Target, V-type ATP synthase subunit F from Bacillota: MKSYCLCEKIETLTAMRLGGVEGELVHSSEEVIETIEALLADRSIGLIMISEHIYNQHKDYIMDKKLFRMDTLIIQIPEPEGLKDKAYIMNYIKHSIGIKL

Starting antibody Fv: VH: QVQLQQSGPRLVRPSQTLSLTCAISGDSVSSSEIFWSWIRQSPSRGLEWLGRTYLHSYTLNDYAVSVKSRITVNPDTSRNQFTLQLNSVTPEDTALYYCARKNTDPDAEGGLAFDYWGQGTLVTVSS VL: QSALTQPASVSGSPGQSITISCTGTSSGVILRNRVNWYQQHPDKAPKVLLYEVSKRPSGVSSRFSGSKSGNTASLTISGLQAEDQADYHCSSRALWNEAVFGGGTKLTVL

The two are predicted to dock like this:
């Protein structure tokens, strides 16, 4: 299983890569959707990490994919000052995959 | 005006290391939002991206899967250049090698394309 | 193997229009909207012709236009001229590579 992150800023990509997570920069709503579709088509990827700003901009699309693609996790990654939807992500993870995350 | 000037040997023996240098003028190897890349071209494979370096607070490198085990790209701020090292070469590594710049700012002219290229260095791998 | 498929060659007469296609492979490579086109004359480095599917940098003739539909991008050259004889390469991003390129198309102006 591999992990992959989507973010808008090079600083975020650098932080994730230092933590061992591959990823790419995305700059438009179309790029975000196209990239998530490509990631979901790649069976080697089990975890998609999306920076908070991108995640919130595409929340309905992401939620739709989470409901119908149970074999791939999509999670939000925090900004340096914290995660705006941290409680949402923690509660979703506890409900969906248990408390071992 | 950004210019990329390549240098390095044109003949390398099999199993040795191919080493090339790309000197930068009109920009800095440590510029934020700039990826410094190596791309090669052969008749059988066309253009092939090999890897890049990004220098920020840390060096962030990325390499093509096909060469990842053999490649290193290093920036050098003191000489304002970056290098390619490709280990354990075979005749299949014979190609015209380019360095290139990619701006990651989507609003820049040229967008996210390789907007400046070096002059190219034909490297032959042969006994 | 190229992740993007282009015809190996195309030809046209001066004044005609020609189109060069660039398609993600049938095995699941999805062509993204940041398709770039490069023109390469003999013994020269590639040069950006179009970026972001259809945008032209300064100095590129409006005879060059681009489009994308589904998993296929197209470069159209109208009013074909002798100096258009060159190799043309499409490029996009793949998940594990910063850039992937098509195999290239040799345009011959008859």
């Amino acid at each position: 299983m591999k992990s992959y992150c989507l973010c808008e800023k090079i600083e975020t990509l650098t932080a994730m890569r230092l933590g061992g997570v591959e990823g790419e920069l995305v700059h438009s709503s179309e790029e975000v959707i196209e990239t998530i579709e490509a990631l979901l088509a790649d069976r080697s990827i089990g975890l998609i990490m999306i920076s908070e700003h991108i995640y919130n901009q595409h929340k309905d699309y992401i939620m739709d994919k989470k409901l119908f693609r149970m074999d791939t996790l999509i999670i939000q990654i925090p900004e340096p000052e914290g995660l705006k939807d941290k409680a949402y992500i923690m509660n979703y993870i506890k409900h969906s995959i248990g408390i071992k995350l | 005006q950004v210019q990329l000037q390549q240098s390095g040997p044109r003949l390398v023996r099999p199993s040795q290391t191919l080493s090339l240098t790309c000197a930068i003028s009109g920009d800095s190897v440590s510029s934020s939002e700039i990826f410094w890349s190596w791309i090669r071209q052969s008749p059988s494979r066309g253009l092939e991206w090999l890897g890049r370096t990004y220098l920020h607070s840390y060096t962030l490198n990325d390499y093509a899967v096909s060469v990842k085990s053999r490649i290193t790209v290093n920036p050098d701020t003191s000489r304002n250049q970056f290098t390619l090292q490709l280990n354990s070469v075979t005749p299949e590594d014979t190609a015209l090698y380019y360095c290139a710049r990619k701006n990651t700012d989507p609003d820049a002219e040229g967008g996210l394309a390789f907007d400046y290229w070096g002059q190219g260095t034909l490297v032959t791998v042969s006994s | 193997q190229s992740a993007l498929t282009q015809p190996a060659s195309v030809s046209g007469s001066p004044g005609q229009s020609i189109t060069i296609s660039c398609t993600g492979t049938s095995s699941g490579v999805i062509l993204r909207n940041r398709v770039n086109w490069y023109q390469q004359h003999p013994d020269k480095a590639p040069k950006v012709l179009l970026y972001e599917v259809s945008k032209r940098p300064s100095g590129v003739s409006s005879r060059f236009s681009g489009s994308k539909s589904g998993n296929t991008a197209s470069l159209t050259i109208s009013g074909l001229q002798a100096e258009d004889q060159a190799d043309y390469h499409c490029s996009s991003r793949a998940l594990w590579n910063e850039a992937v390129f098509g195999g290239g198309t040799k345009l011959t102006v008859l």

Numbering is sequential along each chain. Antibody residues are labelled heavy or light, and all others belong to the target. Every structure and outcome here was computed rather than measured.

In the starting model, the heavy chain lay against a helical face carrying target I10, L13, T14, R17 and L18, with CDR-H3 reaching target H27 in a loop. Light CDR-L1 faced the acidic helical residues E30, E31 and E34, while CDR-L3 covered a largely hydrophobic patch formed by target Y4, A38, L39 and I45.

## Light L95D

Light L95, in CDR-L3, packed against target Y4, A38 and L39 and made a backbone hydrogen bond to Y4. Aspartate brought a large predicted loss relative to the start. No reliable pose emerged, but forcing a charge against this hydrophobic patch was probably costly.

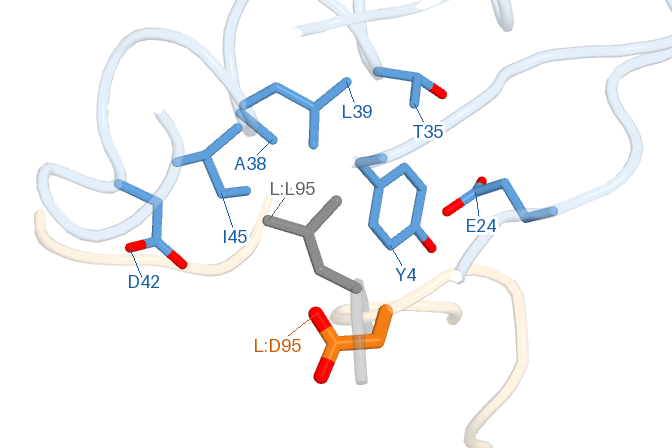
Light L95D near target Y4, A38 and L39, with the old side chain gray, the new one orange and target residues blue. Here and below, any dashes link polar atoms that lie close in one sampled model; only those that persist from model to model count as bonds in the text.

## Heavy L60R

In CDR-H2, heavy L60 rested on target L13, T14 and R17. The arginine design ranked far lower than the start. Its placement was uncertain, though the substitution plausibly sacrificed nonpolar packing and brought a positive charge close to target R17.

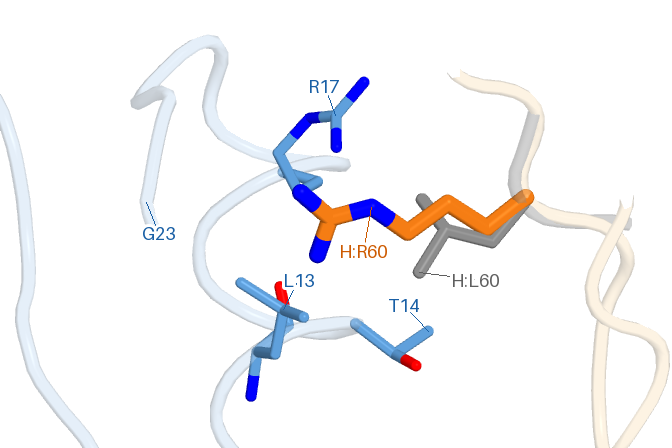
Heavy L60R beside target L13, T14 and R17.

## Light L95M

Methionine replaced light L95, the leucine on target Y4, A38 and L39. This design scored below the start and could not be positioned confidently. Hydrophobicity alone may not suffice here, since methionine is longer and more flexible than leucine.

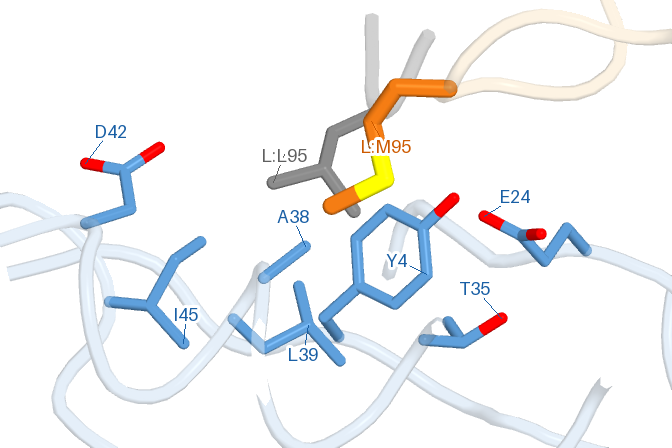
Light L95M with target Y4, A38 and L39.

## Heavy S57P

Heavy S57, in CDR-H2, had no consistent contact with the target. With proline, the design ranked level with the start, which remained the best design so far. The proline touched target L83 while heavy Y58 lost its packing on target L18, perhaps an even trade.

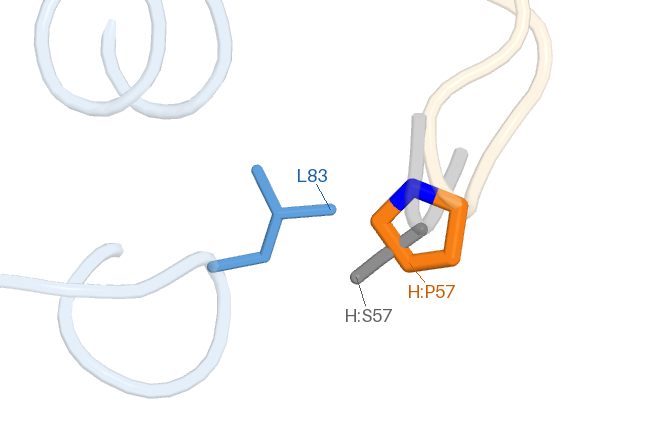
Heavy S57P next to target L83.

## Heavy T104E

Heavy T104, in CDR-H3, only grazed target L25 and H27. Glutamate gave a large predicted gain over the start and was carried forward.

Heavy E104 hydrogen-bonded to target H27 through both backbone and side chain, and heavy L112 packed on the same histidine. Farther away, heavy Y58 reached target K86, although light N33 loosened its hold on target E34. The longer polar side chain probably helped anchor CDR-H3 to the target loop.

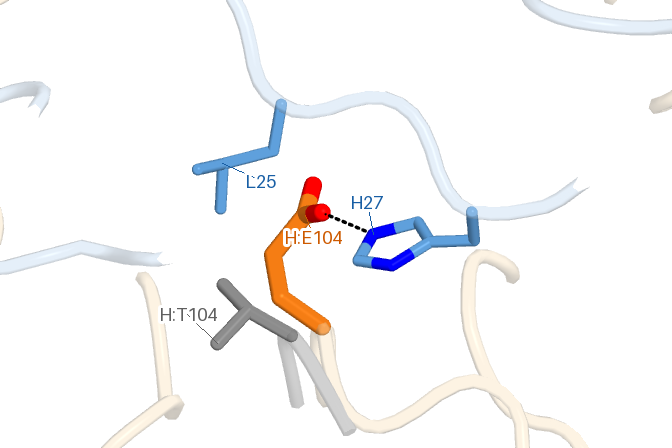
Heavy T104E with target L25 and H27.

## Heavy P106S

Nearby in CDR-H3, heavy P106 also leaned on target H27. Serine scored about the same as the best design so far and was not kept. It still packed against the histidine, suggesting that the proline ring was dispensable.

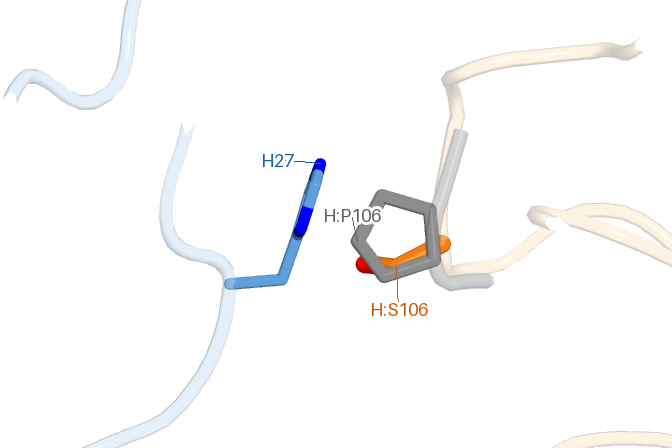
Heavy P106S beside target H27.

## Light N97D

Light N97, in CDR-L3, hydrogen-bonded to the backbone of target G23. Aspartate left the ranking essentially unchanged, and asparagine stayed. The bond disappeared and neighbouring contacts shuffled, with light R34 gaining hydrogen bonds to target L25 and H27. Either the original bond mattered little or the new ones compensated.

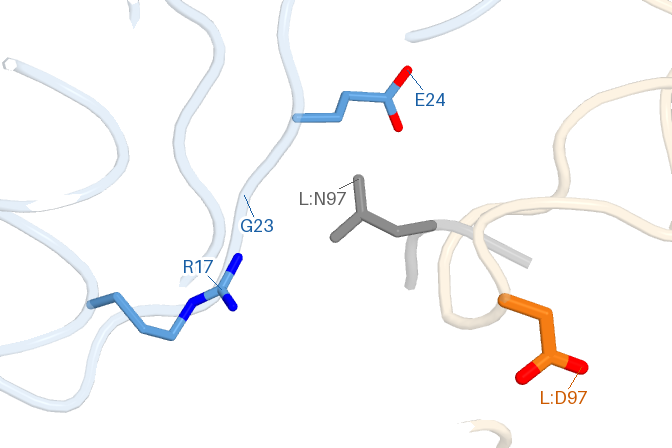
Light N97D near target R17, G23 and E24.

## Light W96A

Light W96 spread from CDR-L3 across target K2, Y4, E22 and I45, with a backbone hydrogen bond to Y4. The alanine design was predicted to bind worse than the best design so far. Alanine merely brushed target Y4, so the likely cost was the broad surface that the indole had covered.

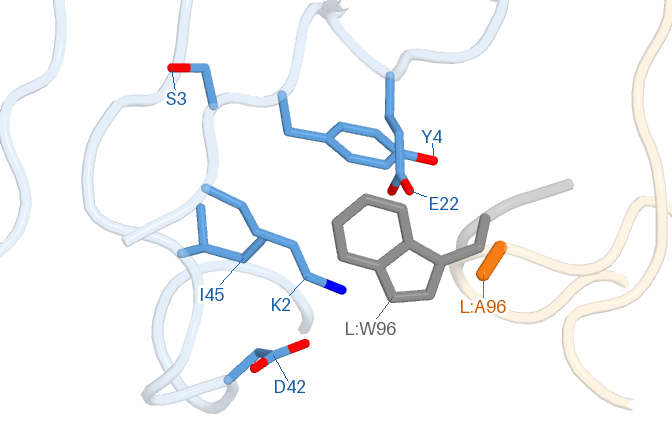
Light W96A among target K2, Y4, E22 and I45.

## Light L95R

Arginine was next at light L95, which still sat against target Y4, A38 and L39. The design ranked far lower than the best design so far. Arginine kept contact with Y4 and formed a salt bridge with target D42, but left A38 and L39. The ion pair apparently could not repay the lost hydrophobic packing.

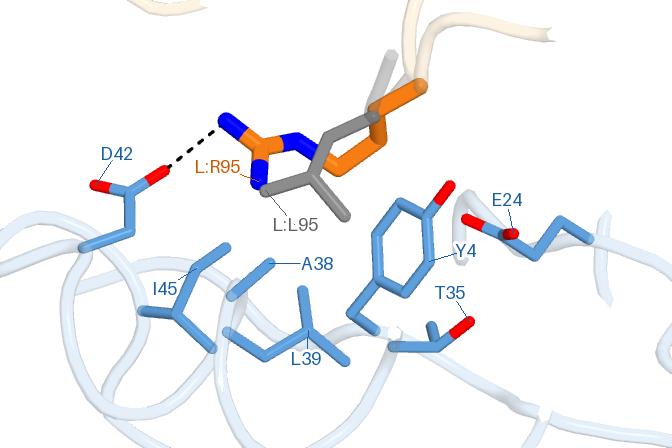
Light L95R with target Y4, A38, L39 and D42.

## Light R93K

Light R93, in CDR-L3, formed a salt bridge with target E31 and a hydrogen bond to the backbone of target L25. Lysine ranked higher and joined heavy T104E in the best design so far.

The lysine lay against target E24, and light R34 took over the bond to L25. A slimmer cation may have fitted this acidic neighbourhood more easily, although the contacts did not clearly explain the gain.

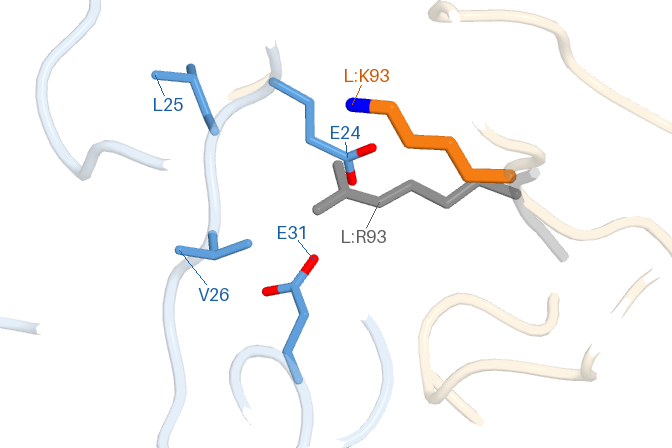
Light R93K near target E24, L25 and E31.

## Heavy K102H

Heavy K102, in CDR-H3, made no persistent target contact. Histidine produced no appreciable predicted change and was not retained. It did not engage the target either, consistent with a position outside the interface.

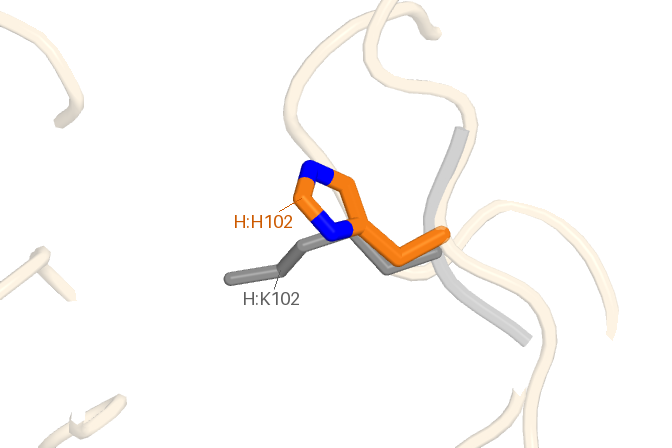
Heavy K102H, with no target residue near enough to draw.

## Light N97G

Glycine removed the side chain of light N97, still bonded to the backbone of target G23. The result was a large predicted loss against the best design so far.

That bond vanished, as did backbone hydrogen bonds from light W96 to target Y4 and from heavy N61 to target R17. Since aspartate had given up the G23 bond without penalty, the likelier explanation is that glycine made CDR-L3 too flexible.

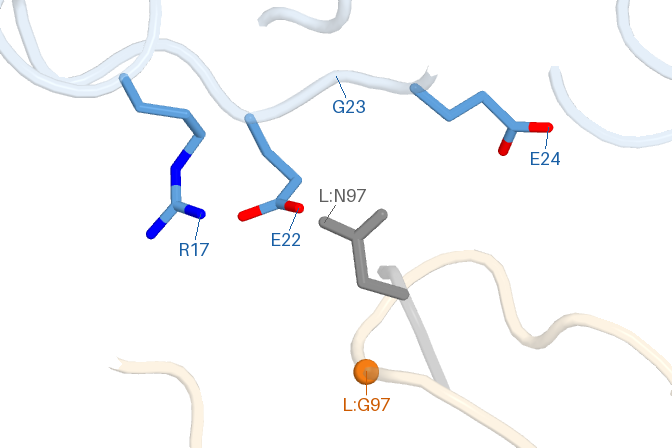
Light N97G beside target R17, E22, G23 and E24.

## Light K93Y

Light K93, lying against target E24, was changed to tyrosine. This scored below the best design so far. Tyrosine found no stable contact, suggesting that a bulky neutral ring suited the acidic surroundings less well than a flexible cation.

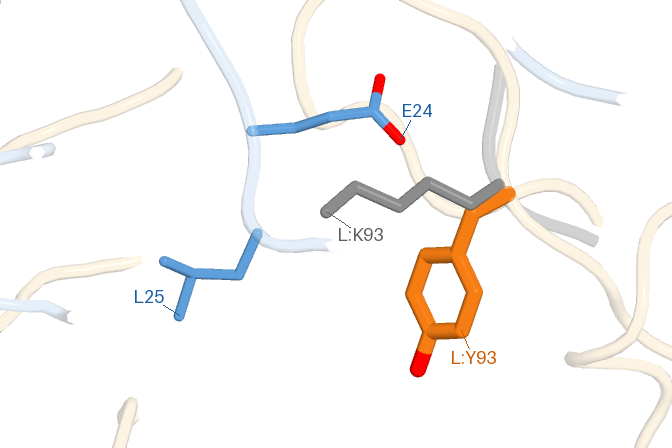
Light K93Y with target E24 and L25.

## Light R32A

In CDR-L1, light R32 formed a salt bridge with target E24, packed on E34 and T35, and hydrogen-bonded to T35. The alanine design was predicted to bind better and became the best design so far, retaining heavy T104E and light R93K.

Alanine settled against target E30 and E31, and the backbones of light L31 and light A32 bonded to target E34, replacing a backbone bond from light N33. Removing the long side chain probably let the loop sit more favourably on the helix, outweighing the lost salt bridge.

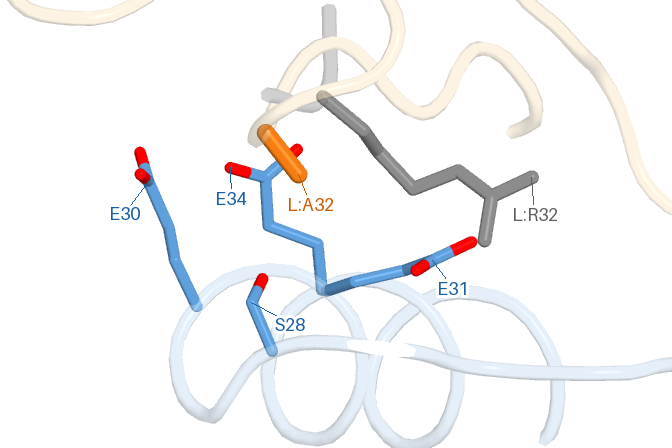
Light R32A near target S28, E30, E31 and E34.

## Light W96Y

Tyrosine replaced light W96, which covered target K2, Y4, E22 and I45. The design ranked alongside the best design so far, and tryptophan stayed. Tyrosine packed on target Y4, L39 and I45, hydrogen-bonded to D42 and made a backbone bond to E24. Unlike alanine, another aromatic residue seemed able to occupy this patch adequately.

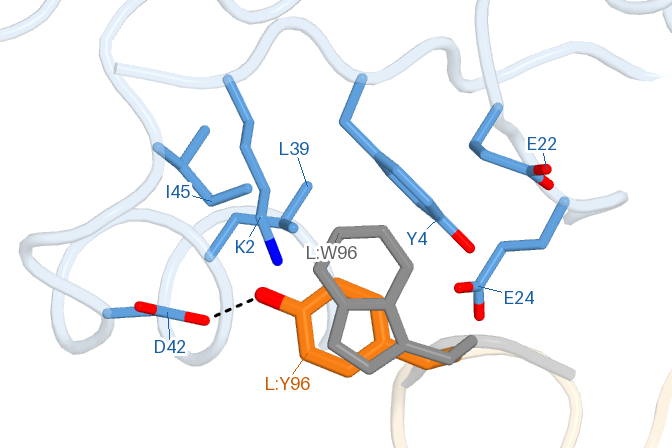
Light W96Y among target Y4, E24, L39, D42 and I45.

## Light A32G

Light A32 touched target E30 and E31 and bonded through its backbone to E34. Trimming it to glycine made little predicted difference, so alanine remained. The packing went but the backbone bond survived, supporting the idea that small size mattered more than the methyl group.

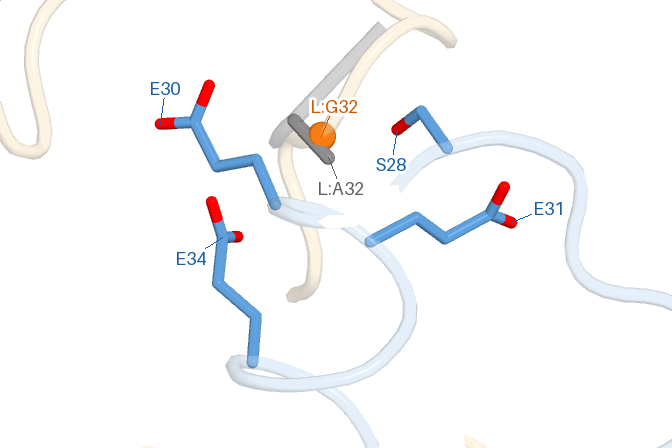
Light A32G with target S28, E30, E31 and E34.

## Light L95V

Light L95, by now resting on target A38 and L39, was shortened to valine. This scored on a par with the best design so far and was not adopted. Valine kept those contacts and also touched target Y4. Taken with aspartate, methionine and arginine, this pointed to a preference for compact, branched hydrophobic side chains.

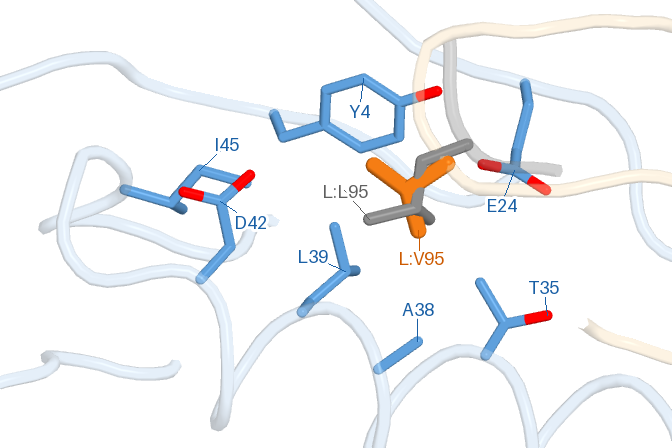
Light L95V beside target Y4, A38 and L39.

## The best design and what the target wants

The best design overall combined heavy T104E with light R32A/R93K. It ranked far higher than the start, and its interface was confidently modelled.

Its sequence was: VH: QVQLQQSGPRLVRPSQTLSLTCAISGDSVSSSEIFWSWIRQSPSRGLEWLGRTYLHSYTLNDYAVSVKSRITVNPDTSRNQFTLQLNSVTPEDTALYYCARKNEDPDAEGGLAFDYWGQGTLVTVSS VL: QSALTQPASVSGSPGQSITISCTGTSSGVILANRVNWYQQHPDKAPKVLLYEVSKRPSGVSSRFSGSKSGNTASLTISGLQAEDQADYHCSSKALWNEAVFGGGTKLTVL

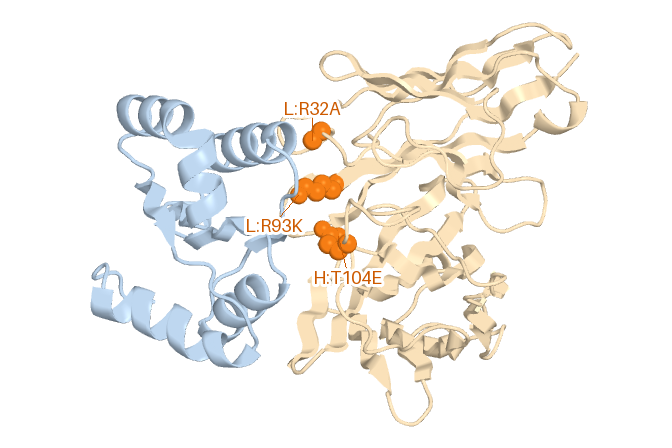
The whole complex, with the target pale blue, the antibody pale orange and the side chains of heavy T104E and light R32A/R93K as orange spheres.

On the hydrophobic patch around target Y4, A38, L39 and I45, the predictions favoured leucine or valine at light 95 and tryptophan or tyrosine at light 96. They also favoured keeping leucine at heavy 60, against target L13, T14 and R17, and placing glutamate at heavy 104 to hydrogen-bond with target H27.

Along the acidic surface, the value of positive charge depended on position. Lysine was preferred at light 93, where it formed salt bridges with target E24 and E31 in the final model. Light 32 did better with alanine or glycine, whose backbone could bond to target E34.

The predictions argued against charged residues or methionine at light 95, arginine at heavy 60, alanine at light 96 and tyrosine at light 93. Light 97 accepted asparagine or aspartate, but glycine was heavily penalized. Heavy 57, 102 and 106 each tolerated the one substitution tried.